Designing a minibinder against janus-B

The target is sex-regulated protein janus-B from Drosophila melanogaster.

Target sequence: MKMFKSLRLLPHIVSPFQKCYSTDLISLVGVPRVKITKGQNRYLLVNIHTHGFTKYGRVIVRGADVDNHLAVFDSILEELEPEGICAKILGGGRILNEAENKKIKIYGTSRTFGGADHTRTRNILQAWTTYKDFKITVKQ

Starting binder sequence: SERVRRAAEEYGERFDKDDEDARLVRAILYEMAERLDEEEFARDLRLLARALKRAGRDDIAEIVEELLRALEQ

The two are predicted to dock like this:
Amino acid sequence: MKMFKSLRLLPHIVSPFQKCYSTDLISLVGVPRVKITKGQNRYLLVNIHTHGFTKYGRVIVRGADVDNHLAVFDSILEELEPEGICAKILGGGRILNEAENKKIKIYGTSRTFGGADHTRTRNILQAWTTYKDFKITVKQ
Amino acid sequence: SERVRRAAEEYGERFDKDDEDARLVRAILYEMAERLDEEEFARDLRLLARALKRAGRDDIAEIVEELLRALEQ
Repeated sequence: MKMFKSLRLLPHIVSPFQKCYSTDLISLVGVPRVKITKGQNRYLLVNIHTHGFTKYGRVIVRGADVDNHLAVFDSILEELEPEGICAKILGGGRILNEAENKKIKIYGTSRTFGGADHTRTRNILQAWTTYKDFKITVKQ
Repeated sequence: SERVRRAAEEYGERFDKDDEDARLVRAILYEMAERLDEEEFARDLRLLARALKRAGRDDIAEIVEELLRALEQ
């Protein structure tokens, strides 16, 4: 269903790149900003955009209780590739999510991907409905 | 459609200009209003509202749903 068919009228009828990007951008905005787990997480801070179209990017946080940051990266690709969304890793670290105490600590780095801007990560988590009333601290 | 375009502009002012996701949604609405007829616009508004709810942004989704309701009357 790639649209090299007519889109509409004279100058717009032959180019799929002149059609509305709305569906691709709907998929992009539909990616949750935060997915982390309870307890200890290795996390990545990630810029995402529609493949081939970088005008609109979003920054997301992804964490999991895994052995290394590459496992987090692999999970991100599995989530995003079906949606036609590309990722650029901005860095990583760790998140300790003490959900029972409504506390989050963000710290550390990723050997593979370098250190993330933990203040950015804190701001994203603090705006997320689940964590809006948490005490969120950054170390380093 | 001029009706769709005016509605998108009216509701576009409801989105928080300091919120990155709200700004992107506003851009999406403007793109849709420039290119889609009323049926296509309503269809894609439903898709957008669902996507925003999956993304945990019910606050933004509500603005989109209000726009959809306004067009369906």

All structures here are predictions, and every effect on binding is computed from them rather than measured.

What happens when the starting binder, our first template, takes the replacements D21T and L24F in helix 2? D21 forms salt bridges with target R33 and R58, while L24 rests against target V29, Y56 and R58.

Result: The pair is expected to reduce affinity. F24 additionally reaches target L25 and L28, but T21 makes only a hydrogen bond to R58. The lost charge pairing may outweigh the added packing.

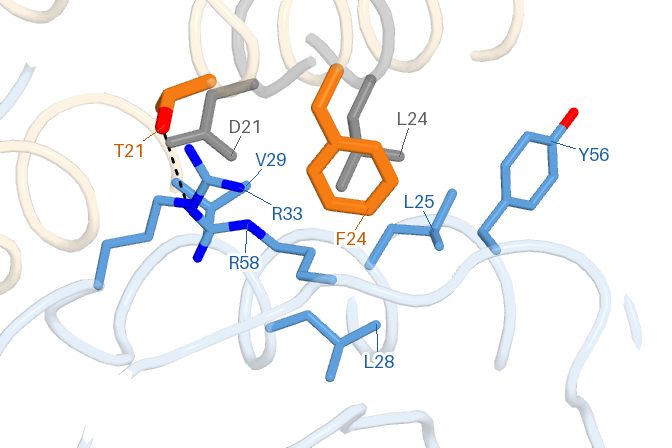
L24F and D21T, with old side chains in gray, new ones in orange, and target L25, L28, V29, R33, Y56 and R58 in blue. These views use one predicted model apiece and draw its polar contacts as dashes; the discussion ignores those that don't recur across predictions.

How does the template respond to E20Y, M32I, L48F and A55L? E20 pairs with target R33 and R120, and the other three touch target S22, I26 and G30, respectively.

Result: The calculation strongly disfavors this step. It finds no reliable bound arrangement, so contacts cannot tell us which replacement is responsible.

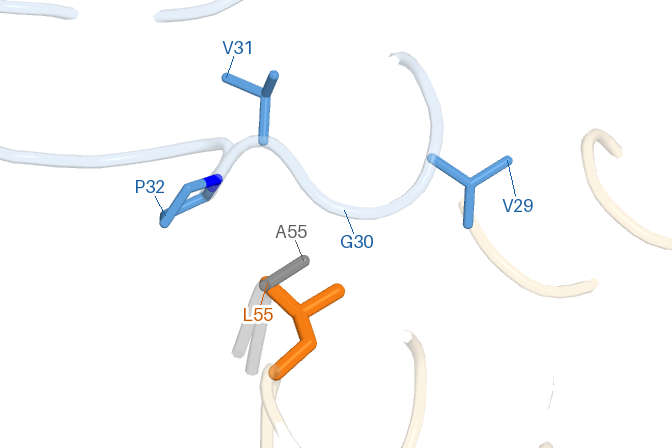
A55L beside target V29, G30, V31 and P32.

What about D44Y and A55W in helix 3? D44 hydrogen-bonds to target S22, and A55 lies against target G30.

Result: By the model, this design is far less likely to bind, and its placement is again uncertain. Two large rings may be hard to fit where short side chains approached the target.

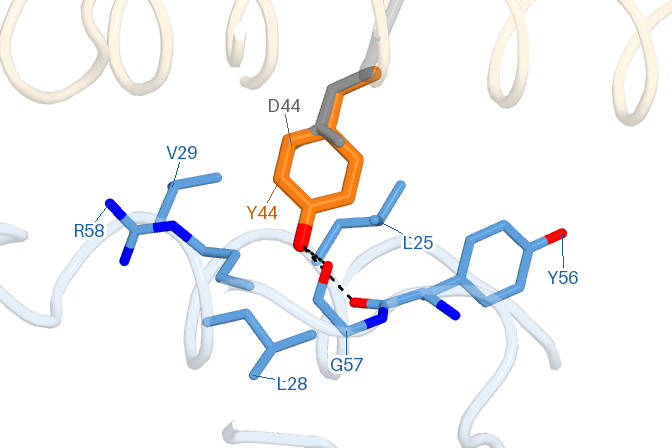
D44Y, with the old binder laid onto the new pose, near target L25, L28, V29, Y56 and R58.

Suppose A55W comes with G56Y instead? Next to A55 and its contact with target G30, loop residue G56 only grazes target W128 and T129.

Result: A much weaker binder is expected. W55 meets target V29, R33 and R58, and Y56 leans on W128 and T129, but binder D21 loses its salt bridge to R58 and binder D44 its bond to S22. The added bulk probably displaces these polar links.

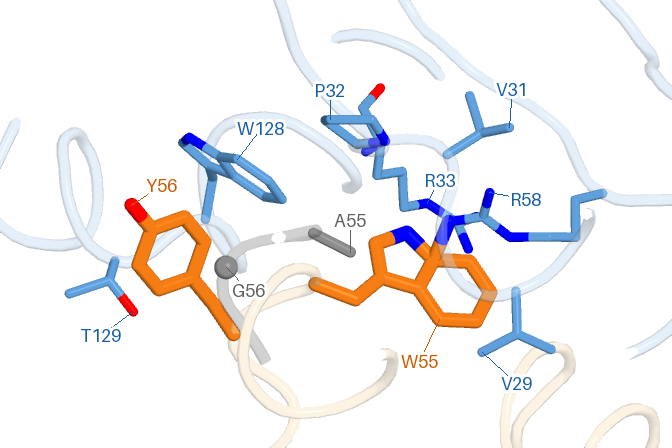
A55W and G56Y among target V29, R33, R58, W128 and T129.

What do D21M and A55Q do? They replace the aspartate paired with target R33 and R58 and the alanine against target G30.

Result: They are expected to reduce affinity sharply. Q55 hydrogen-bonds to the target backbone at V29, G30 and V31, while M21 simply rests against V29 and R58. An uncharged methionine is plausibly a poor partner for the arginines, though this step does not isolate it.

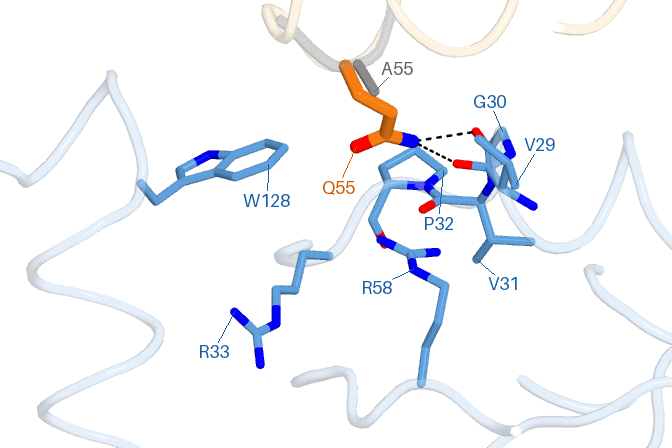
A55Q, with the old binder laid onto the new pose, beside target V29, G30, V31 and P32.

How do D21Q and L24W fare? At stake are D21's salt bridges and L24's packing against target V29, Y56 and R58.

Result: This pair is heavily disfavored by the calculation. Q21 hydrogen-bonds to target R58 and the V29 backbone, and W24 adds target L28 and a bond to the Y56 backbone. These bonds may not repay the lost charge, or tryptophan may be too large.

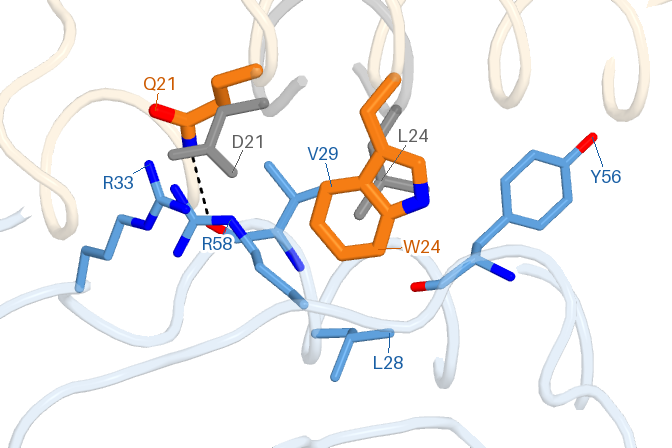
L24W and D21Q with target L28, V29, R33, Y56 and R58.

What if E31F accompanies A55Q? E31, in helix 2, only brushes target Y21, while A55 sits against target G30.

Result: Predicted affinity is essentially unchanged, and the starting design remains the template. F31 covers target Y21, S22 and L25, and Q55 bonds to target R58 and the V29 backbone. Binder I28 loses contact with V29, which may offset the gains.

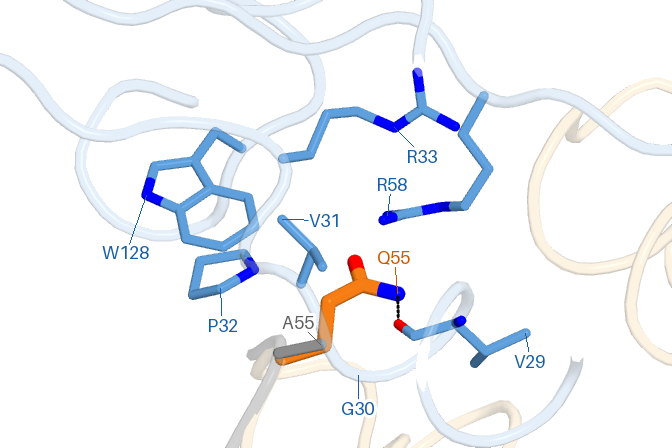
A55Q near target V29, G30, P32 and R58.

And if E31F is paired with S1N? E31 skims target Y21, and S1, at the binder's tip, has no lasting target contact.

Result: This step is expected to enhance affinity, and it becomes the template. F31 again lies against target Y21, S22 and L25, now with no contacts lost elsewhere. Since N1 finds no steady partner, burial of the ring against this largely nonpolar patch is the likelier cause.

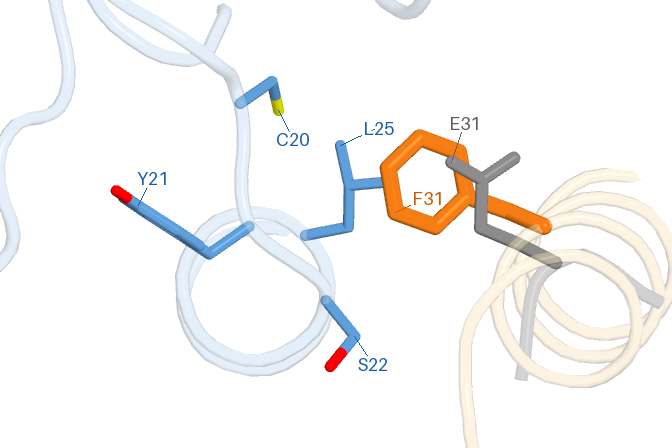
E31F beside target C20, Y21, S22 and L25.

What do L24F and A55Q do on this template? L24 touches target V29, Y56 and R58, and A55 touches target G30.

Result: The calculation favors the pair, and both carry forward. F24 adds target L28 and G57, Q55 bonds to the target backbone at G30 and R33, and binder F31 now also reaches target F53 and Y56. The two rings may work together around Y56. Neither replacement belonged to a favored design earlier, so context seems to matter.

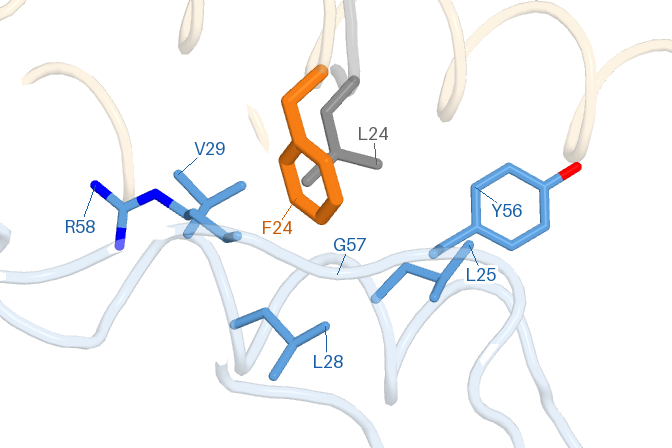
L24F among target L25, L28, V29, Y56, G57 and R58.

Where do F31D and R35Y lead? F31 spans target Y21, S22, L25, F53 and Y56, whereas R35, a turn further along helix 2, has no steady partner in this template.

Result: The model makes binding much less likely. Of that patch, D31 retains only Y56, and Y35 scarcely reaches target C20. A short, charged side chain probably leaves the hydrophobic surface uncovered.

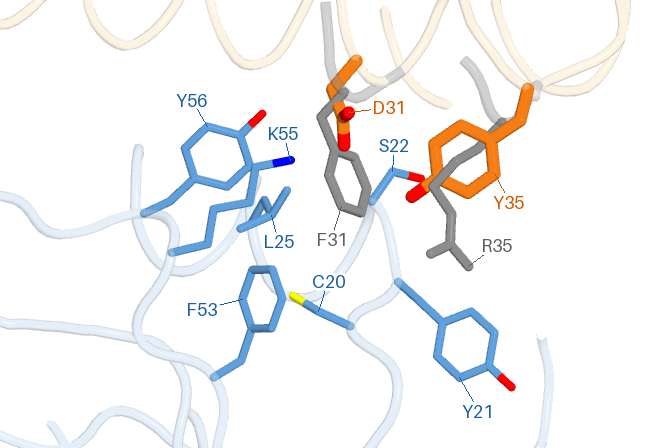
F31D and R35Y with target C20, Y21, S22, L25, F53 and Y56.

How about the neutral, polar replacements D21T and F31N? D21 pairs with target R33 and R58, and F31 fills the patch around target Y21, L25 and Y56.

Result: Affinity is expected to fall steeply. T21 hydrogen-bonds to R33 but forms no salt bridges. N31 touches L25 and bonds to Y56, giving up target Y21, S22 and F53. Even without a charge, a small polar residue seems a poor substitute for the ring.

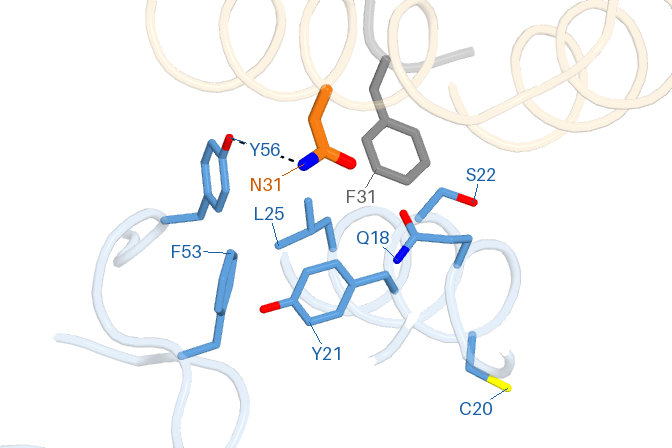
F31N near target Y21, S22, L25, F53 and Y56.

What follows from E2R, F24L, A27D and F31E together? E2, in helix 1, has no stable target contact, while F24, A27 and F31 line one face of helix 2 and all touch target Y56.

Result: This is expected to be a far weaker binder. E31 gains hydrogen bonds to target Y21 and Y56 and a salt bridge to target K55, but leaves L25 and F53. L24 gives up target L28 and G57, and D27 sets a charge against Y56. The new polar bonds apparently cannot make up for the lost hydrophobic packing.

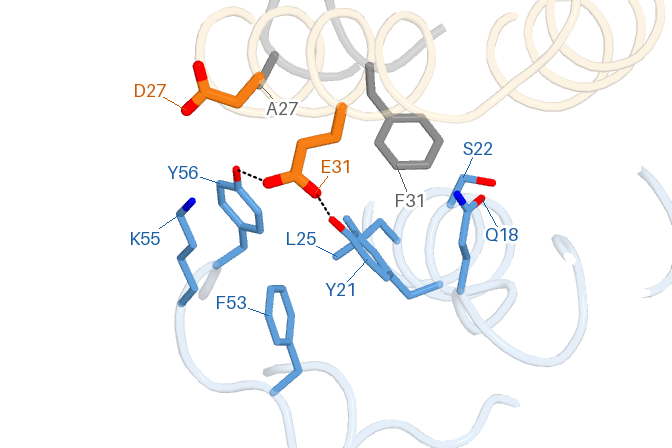
F31E and A27D with target Y21, L25, F53, K55 and Y56.

What changes with D21T and A51V? D21 holds its salt bridges to target R33 and R58, and A51, in helix 3, touches target V29.

Result: The calculation has no clear preference, so the template stays. V51 reaches target I26 as well as V29, while T21 keeps just a hydrogen bond to R58. Extra packing may balance the lost charge.

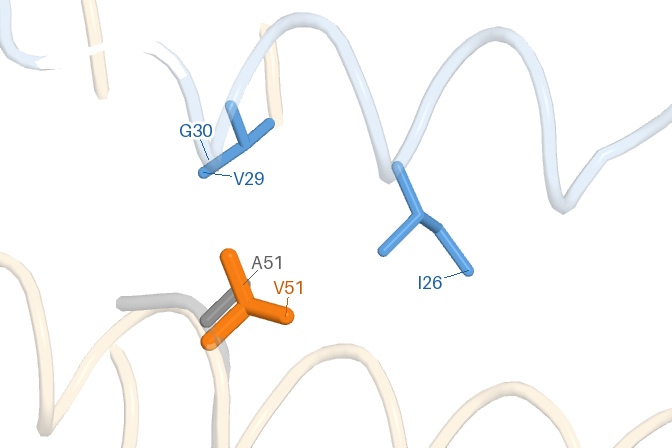
A51V beside target I26, V29 and G30.

What if D21T and A51V come with K53R and R57Y? D21 and A51 have the contacts just described, while neither K53 in helix 3 nor R57 in the following loop steadily touches the target.

Result: A stronger binder is expected, and all four replacements are kept. T21 bonds to target R58, and V51 again meets I26 and V29. Y57 settles against target V29 and W128 and hydrogen-bonds to R58, while R53 stays unengaged. Comparison with the previous step points to the added pair, most likely the tyrosine, whose ring and hydroxyl suit this mixed surface.

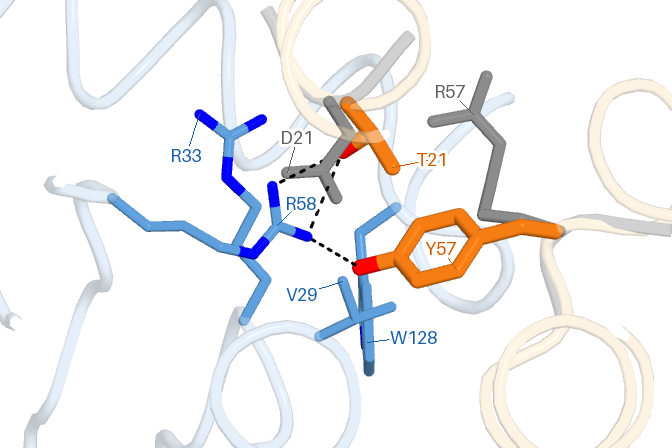
D21T and R57Y with target V29, R33, R58 and W128.

This design is the best overall and is predicted to bind far better than the start. It carries S1N, D21T, L24F, E31F, A51V, K53R, A55Q and R57Y.

Final sequence: NERVRRAAEEYGERFDKDDETARFVRAILYFMAERLDEEEFARDLRLLARVLRRQGYDDIAEIVEELLRALEQ

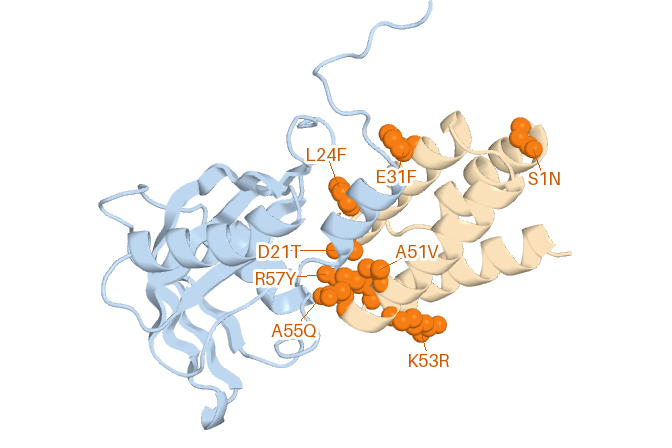
The final complex, with the target in pale blue, the binder in pale orange and the changed side chains as orange spheres.

The predictions favor a hydrophobic center with polar edges. On binder helix 2, F24 and F31 flank a small A27 and cover target Y21, L25, L28, V29 and Y56. Aliphatic side chains at binder positions 28, 47, 48, 51 and 52 enclose target I26 and V29. Around them, binder E20 pairs with target R33 and R120, D44 bonds to target S22, Q55 bonds to the target backbone, and Y57 links target W128 and R58. Binder position 21 suits aspartate, or threonine when packing is added elsewhere.

The calculations disfavor designs with polar or acidic residues at 31, methionine or glutamine at 21, or leucine or tryptophan at 55. Each of these came with other replacements, so their individual costs remain inferences.